# Fitting a minibinder to a carboxymuconolactone decarboxylase family protein

The surface this binder covers is mostly helical, and it belongs to a carboxymuconolactone decarboxylase family protein from an unclassified Boseongicola. It takes in the target's N-terminal segment, a patch of leucines and phenylalanines, and a histidine-rich helix, with charged side chains scattered among them.

Target sequence: MSAAKYENRQNFEMSHWPELRQAWNDMLKLIFPGREVSGELKQMVFTVASLASGCVHCQSHGSYHLHKIGMPDEKIQALWSFESSDLFSDAERAALSLALAAGAAPNASGPEHFVELRKHFTDSQIIEILAVIAAGGYLNRWKDTIATVTY

The binder is a 70-residue miniprotein with four helices.

Starting sequence: MEYTEEELKEIIEMANNIFEVVFESSWQEGVSLEQAMEDFFSDPEQREKHKKYLPEYKEVVKEMVELAEN

Predicted structure:
Amino acid sequence: MSAAKYENRQNFEMSHWPELRQAWNDMLKLIFPGREVSGELKQMVFTVASLASGCVHCQSHGSYHLHKIGMPDEKIQALWSFESSDLFSDAERAALSLALAAGAAPNASGPEHFVELRKHFTDSQIIEILAVIAAGGYLNRWKDTIATVTY
Amino acid sequence: MEYTEEELKEIIEMANNIFEVVFESSWQEGVSLEQAMEDFFSDPEQREKHKKYLPEYKEVVKEMVELAEN
Repeated sequence: MSAAKYENRQNFEMSHWPELRQAWNDMLKLIFPGREVSGELKQMVFTVASLASGCVHCQSHGSYHLHKIGMPDEKIQALWSFESSDLFSDAERAALSLALAAGAAPNASGPEHFVELRKHFTDSQIIEILAVIAAGGYLNRWKDTIATVTY
Repeated sequence: MEYTEEELKEIIEMANNIFEVVFESSWQEGVSLEQAMEDFFSDPEQREKHKKYLPEYKEVVKEMVELAEN
């Protein structure tokens, strides 16, 4: 069976503007690997922001990625109730709280999220967290929209 | 092998979702799309979860990876 025989969103997406796809890949390789903020925290932030935006498969995607980097299953399962779980540090909860609020439509982030973030993160680290959330929003909006394309 | 239109839609929709995970893994881990695909389809939990059309998913995702990789 060939994907070219049946038009699909990945063929549609990749066949018509490969330079844009490469630019995404280059940008994502700057944003998502650990830098000043760990790759683990970035993955949690991405997962929560994506779920907040209504992503249908984000729970299973996030669980796969977190499991693959070694996060215990107990902590992965607690991610969806991170606000009340002792398995997350105050720093982790601050970042995830922003991810939940900023990933929502309409955006629910406010000054209180940054007051809390500044207790735990430098400005440079906060920019990394914001970049993950914003990139997630870009990817999720693209994916959700292109899933409705007709073939 | 022939599939109904509905079966093809189901196979391709799932393959699209799998490719999204594979793509995410590639930039999160700094590995090729091919390596990320091999890791996904080697994972016993993912193989069990996707067993309904596992060979078909692999075939379609492999084509998507080949289109995406330079």

Each variant is made from the current lead, initially this starting design, and compared with it. All structures and effects on binding here come from a computer model's assessment of the interface, not from measurement. Target residues are labelled as such, and all others belong to the binder.

## 1. I12->W and M64->F

Pairing I12->W in helix 1 with M64->F in helix 4 leaves predicted affinity about the same. The tryptophan rests against target A3 and Y6, where isoleucine met target N8, and position 64 stays against target Q10. The added aromatic bulk brings no evident benefit, so neither replacement is kept.

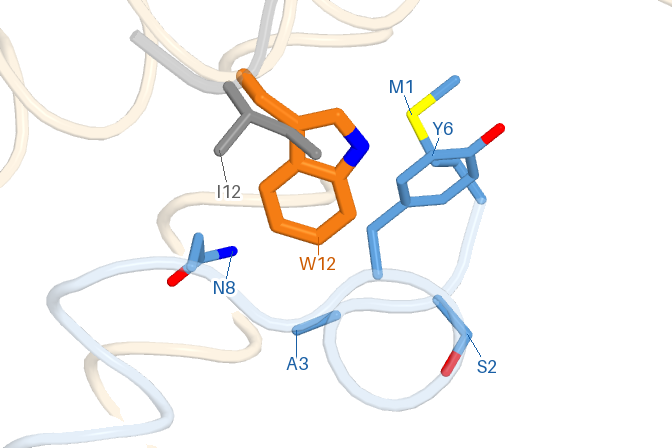
I12->W, with the old side chain in gray, the new one in orange, and target residues including A3, Y6 and N8 in blue. Dashes in these pictures mark polar contacts in a single prediction; some don't hold up in repeat predictions, and the text doesn't count them.

## 2. N16->H

With N16->H in helix 1, the design is predicted to bind about as well as before. Asparagine touches target R9 and Q10, while histidine keeps only the arginine contact, apparently at little cost. The starting design remains the current lead.

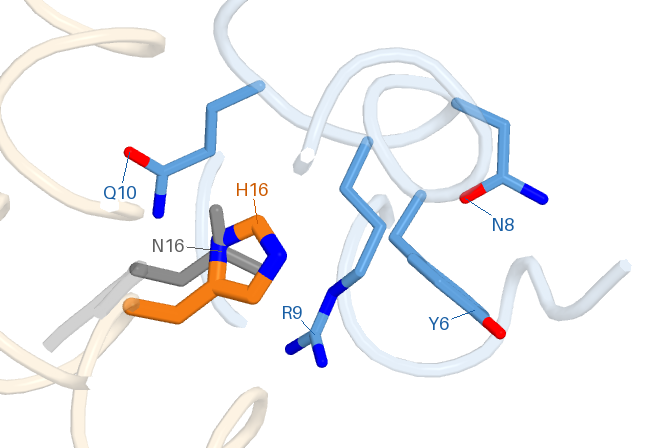
N16->H beside target Y6, N8, R9 and Q10.

## 3. E45->R

Predicted affinity rises with E45->R in helix 3. The glutamate has no steady partner, but arginine lies against target H67, hydrogen-bonds to it, and forms a salt bridge with target D73. Elsewhere, N17 gains a hydrogen bond to target H61.

A long, positive side chain probably suits this spot because it can pair with a carboxylate that glutamate would repel. This variant becomes the current lead.

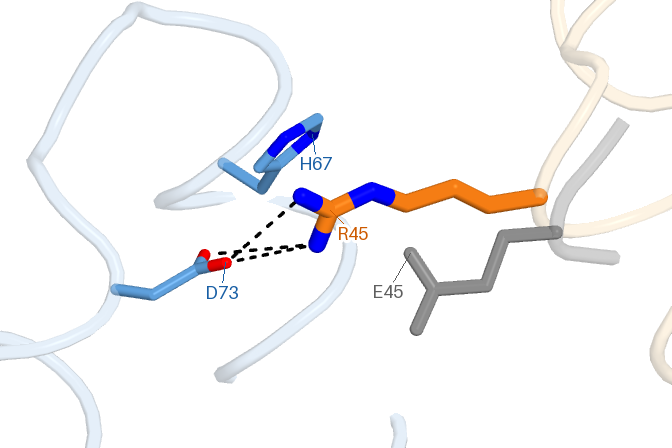
E45->R with target H67 and D73.

## 4. V31->Y and Q46->I

Together, V31->Y in a loop and Q46->I in helix 3 are predicted to weaken binding. Valine has no steady target contact and tyrosine only grazes target K68, while position 46 stays against target Y64.

The losses lie further away: N17 gives up its hydrogen bond to target H61, F19 leaves target M14, and Q28 leaves target Q43. The binder may sit a little differently, though neither replacement can be singled out. Both are dropped.

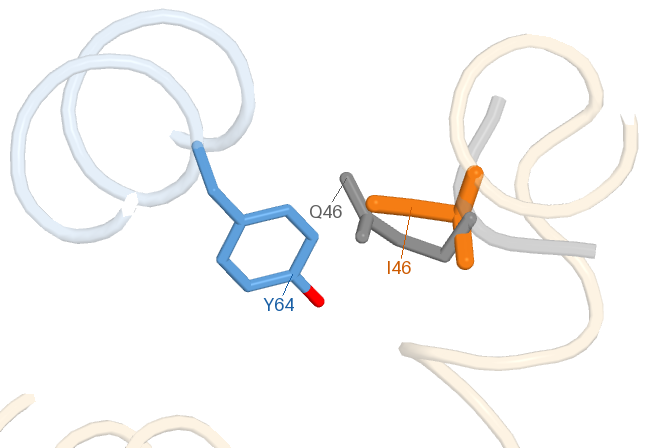
Q46->I next to target Y64.

## 5. E20->D

Shortening a helix 1 side chain with E20->D has little effect on predicted affinity. Aspartate keeps the contact with target K143 and adds a salt bridge to target R9 and a hydrogen bond to target Q10. However, I12, F19 and F23 lose touch with target Y6, M14 and R21, respectively. The gains and losses may cancel, and E20 stays.

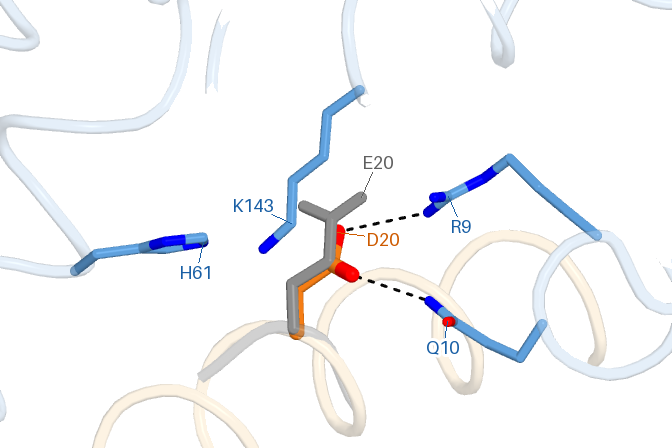
E20->D among target R9, Q10, H61 and K143.

## 6. I11->L

Predicted binding holds steady after I11->L in helix 1. Neither side chain makes a lasting target contact in this comparison, and the two are alike in size and hydrophobicity. The current lead is unchanged.

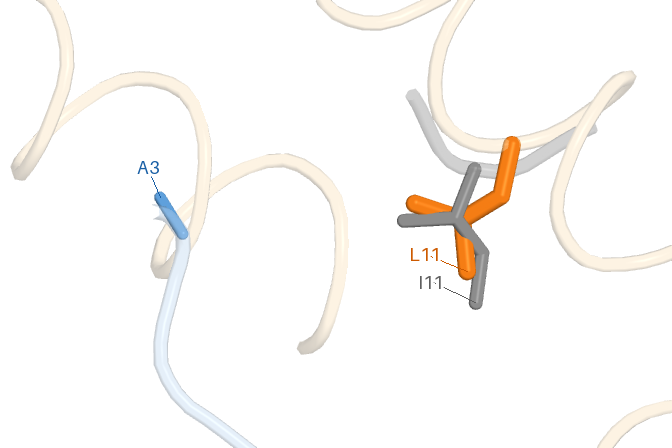
I11->L shown with target A3.

## 7. E29->K and L67->F

The variant combining E29->K in helix 1 and L67->F in helix 4 is predicted to bind far worse. In the current lead, E29 forms a salt bridge with target K68, and L67 rests on target N11. The variant cannot be placed reliably on the target, so its contacts are unknown.

Lysine might repel target K68, or phenylalanine might crowd its surroundings, but this pair cannot separate the two possibilities. Neither replacement goes forward.

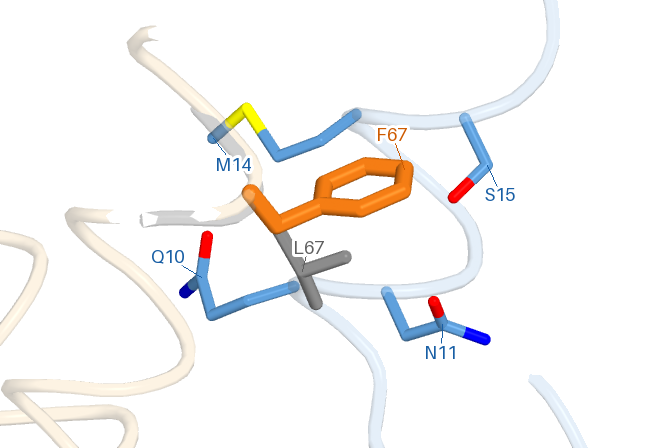
L67->F laid onto the earlier design's pose, near target Q10, N11, M14 and S15.

## 8. Q28->F

Q28->F, late in helix 1, is predicted to strengthen binding. Glutamine touches target F32, Q43 and H65 and hydrogen-bonds to the histidine. Phenylalanine leaves the histidine, keeps the other partners and reaches target F46. Next door, W27 trades its contact with target F46 for a hydrogen bond to target N25.

An aromatic ring plausibly suits the target's phenylalanines better than a polar amide does. The current lead now carries R45 and F28.

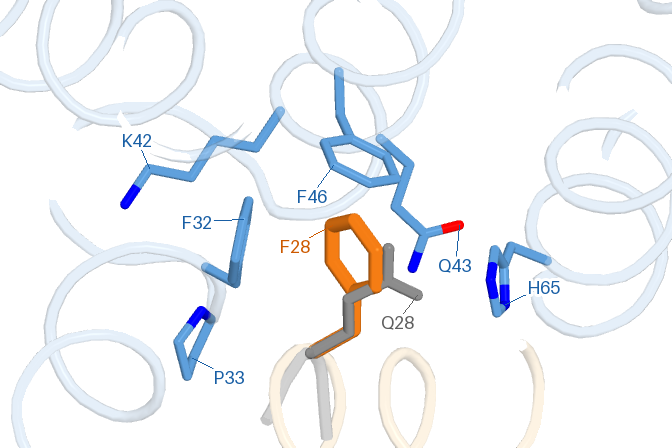
Q28->F with target residues including F32, Q43, F46 and H65.

## 9. V21->F

Predicted affinity falls with V21->F in helix 1. The ring keeps valine's contacts with target H61 and Y64 and adds target S60. Around it, hydrogen bonds from N17 to target H61 and from K49 to target S60 disappear, and E24 shifts its packing from target F46 to target H65. The ring may unsettle neighbouring contacts without offering enough in return, and V21 stays.

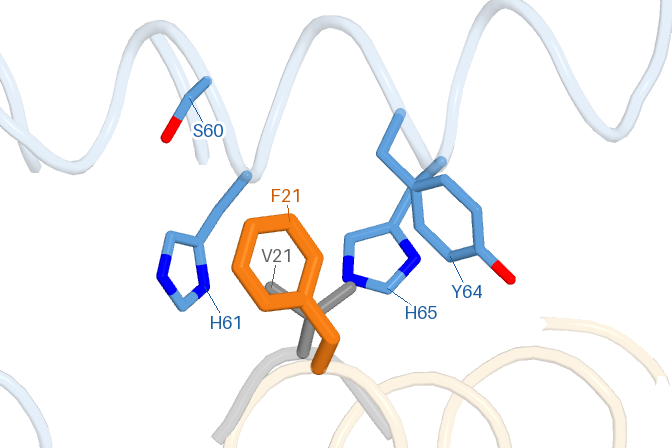
V21->F beside target S60, H61, Y64 and H65.

## 10. L8->K

L8->K, early in helix 1, makes no clear difference to predicted binding. Both residues lean on target M1, perhaps because lysine's hydrocarbon stem can stand in for leucine. The current lead keeps L8.

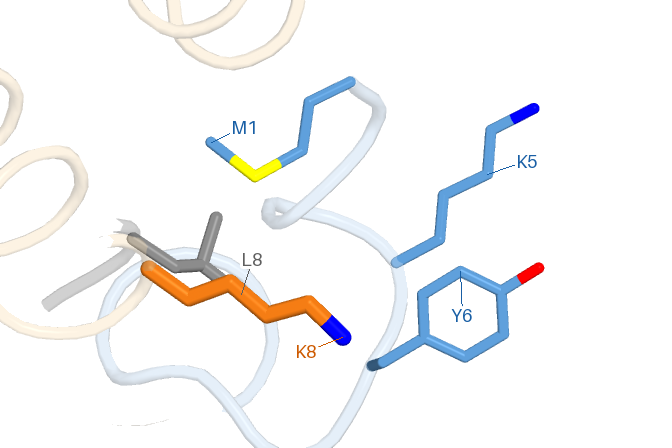
L8->K near target M1, K5 and Y6.

## 11. F23->E and V31->I

With F23->E in helix 1 and V31->I in the following loop, the design is predicted to bind better. Position 23 exchanges contacts with target M14 and N25 for a salt bridge to target R21. Position 31 loses a backbone hydrogen bond to target K29 and only brushes target K29 and K68. Elsewhere, E24 settles against target H65 and the F40 backbone hydrogen-bonds to target Y64, while K49 loses its bond to target S60.

The new charge pair is a plausible contributor, but neither replacement is tested alone. Both join the current lead.

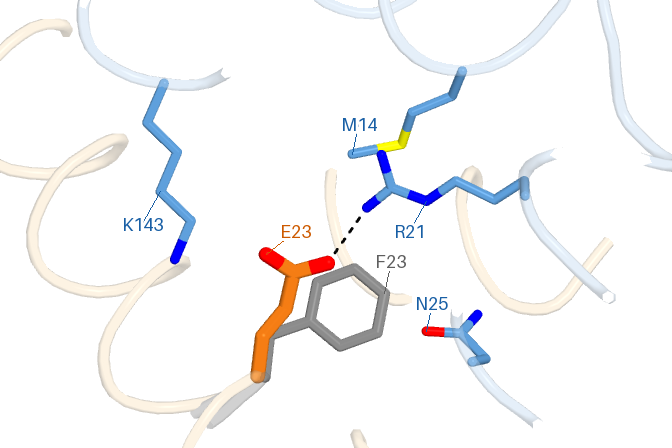
F23->E with target M14, R21, N25 and K143.

## 12. E24->W

E24->W in helix 1 is predicted to weaken binding. Glutamate fits against target F46, H61 and H65 and hydrogen-bonds to the histidines. Tryptophan touches the same residues plus target C58, but those hydrogen bonds vanish, and N17 also loses its hold on target H61. This site seems to value polar partners over added surface, and E24 is retained.

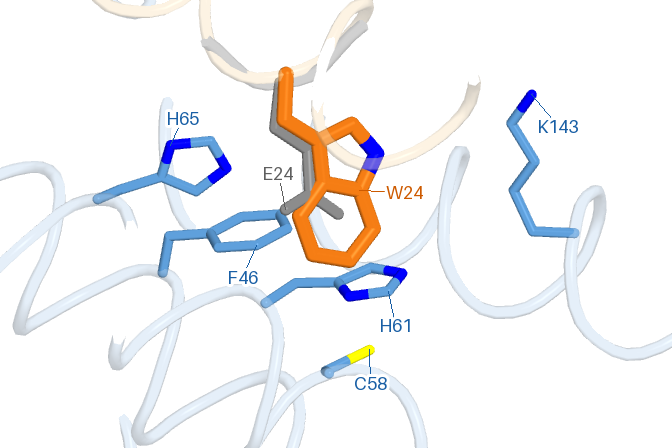
E24->W among target F46, C58, H61, H65 and K143.

## 13. I12->F

Predicted affinity stays level with I12->F in helix 1. Isoleucine touches target Y6, and the ring extends to target A3 and E7 as well. E5 gains a salt bridge to target K5 and K9 meets target Y6, but V60 and E63 lose their contacts with that tyrosine. As with tryptophan earlier, a larger residue here appears mainly to reshuffle contacts, and it is not adopted.

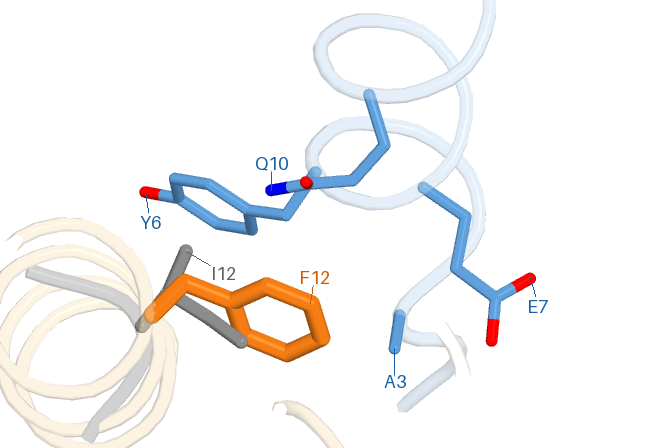
I12->F near target A3, Y6, E7 and Q10.

## 14. V21->Y

The helix 1 variant V21->Y is predicted to bind about as well as the current lead. Like phenylalanine, tyrosine adds target S60 to valine's contacts. Meanwhile, N17 no longer nestles against target H57 and H61, and E24 leaves target F46.

Size alone therefore cannot explain the result for V21->F. The hydroxyl may suit these polar surroundings, or the intervening changes to the lead may matter; the contacts do not settle it. Valine stays.

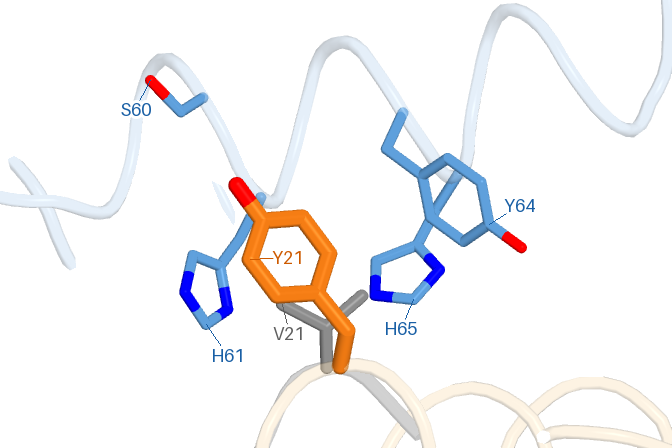
V21->Y beside target S60, H61, Y64 and H65.

## 15. S25->D

S25->D in helix 1 leaves predicted binding essentially unchanged. Serine's hydrogen bond to target H65 gives way to a salt bridge with target K68, while E29 loses its own bridge to that lysine. The new acid seems simply to take over an existing job, and S25 is kept.

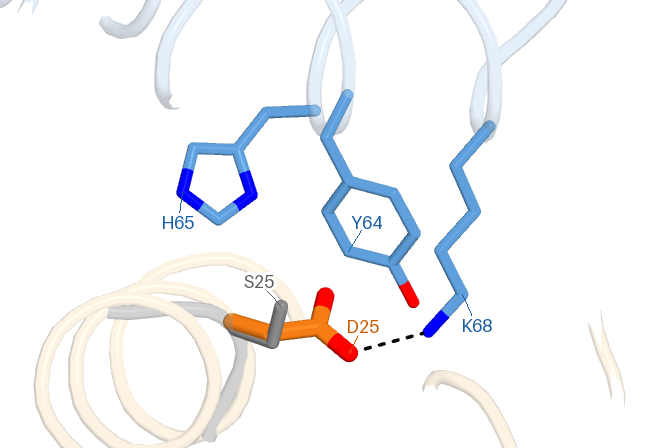
S25->D with target Y64, H65 and K68.

## 16. F28->Y and E29->N

Combining F28->Y and E29->N at the end of helix 1 gives about the same predicted affinity. Tyrosine stays against target F32 and Q43 but meets target H65 in place of target F46. Asparagine finds no steady partner, and the salt bridges from both E29 and D39 to target K68 are lost, while K49 regains its hydrogen bond to target S60.

Those bridges look dispensable in this setting, which suggests that the large drop in variant 7 involves more than a missing charge pair. Neither replacement is kept.

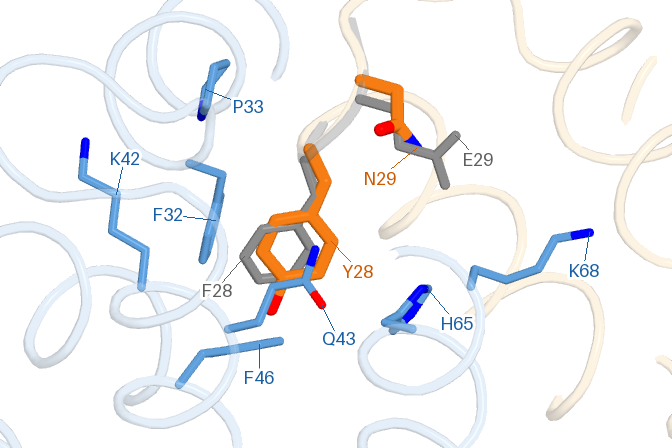
F28->Y and E29->N with target residues including F32, Q43, F46, H65 and K68.

## 17. N16->E

Predicted affinity is much the same after N16->E in helix 1. Glutamate forms a salt bridge with target R9 and hydrogen-bonds to its backbone, but gives up asparagine's hydrogen bond to target Q10. N17 also loses some contact with target H61. These changes may offset each other, and the current lead stands.

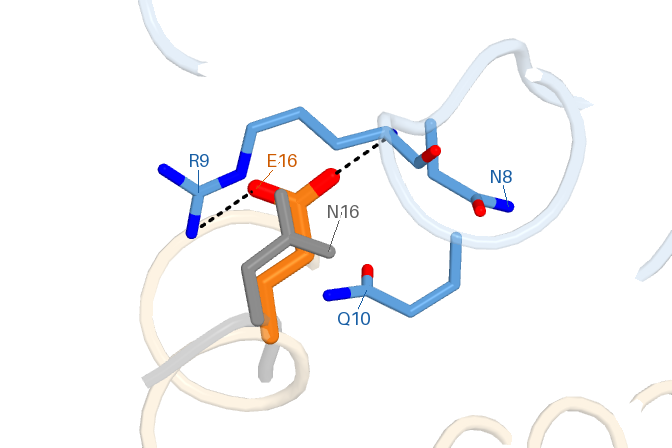
N16->E near target N8, R9 and Q10.

## The best design

The best design overall is variant 11, which carries F23->E, Q28->F, V31->I and E45->R. It is predicted to bind far better than the start, and its interface is modelled with confidence.

Final sequence: MEYTEEELKEIIEMANNIFEVVEESSWFEGISLEQAMEDFFSDPRQREKHKKYLPEYKEVVKEMVELAEN

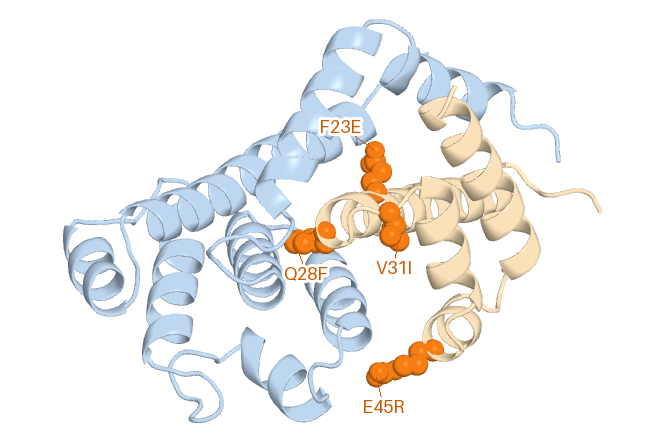
The whole final complex, with the target in pale blue, the binder in pale orange, and side chains that differ from the start as orange spheres.

## What this target wants from a binder

Helix 1 carries most of the modelled interface. Near its end, the predictions favor aromatic side chains: W27 lies against target L28, F32 and L139, and F28 against target F32 and F46. Facing target H61 and H65, they favor hydrogen-bonding residues, with E24 supported by N17 and S25. A small valine is enough at position 21.

The favored designs also match charges, with arginine at 45 for target H67 and D73, and glutamate at 23 for target R21, although the latter is tested only alongside I31. F40 and Q46 cover target Y64, while helix 4 lies along target Y6, Q10 and M14. The replacements tried at 8, 11, 12, 16, 20 and 25 make little predicted difference, even when they add a salt bridge.

The predictions argue against tryptophan at 24, phenylalanine at 21, Y31 combined with I46, and especially K29 combined with F67. Overall, they favor side chains that match the local chemistry of the target while preserving the hydrogen bonds around its H61.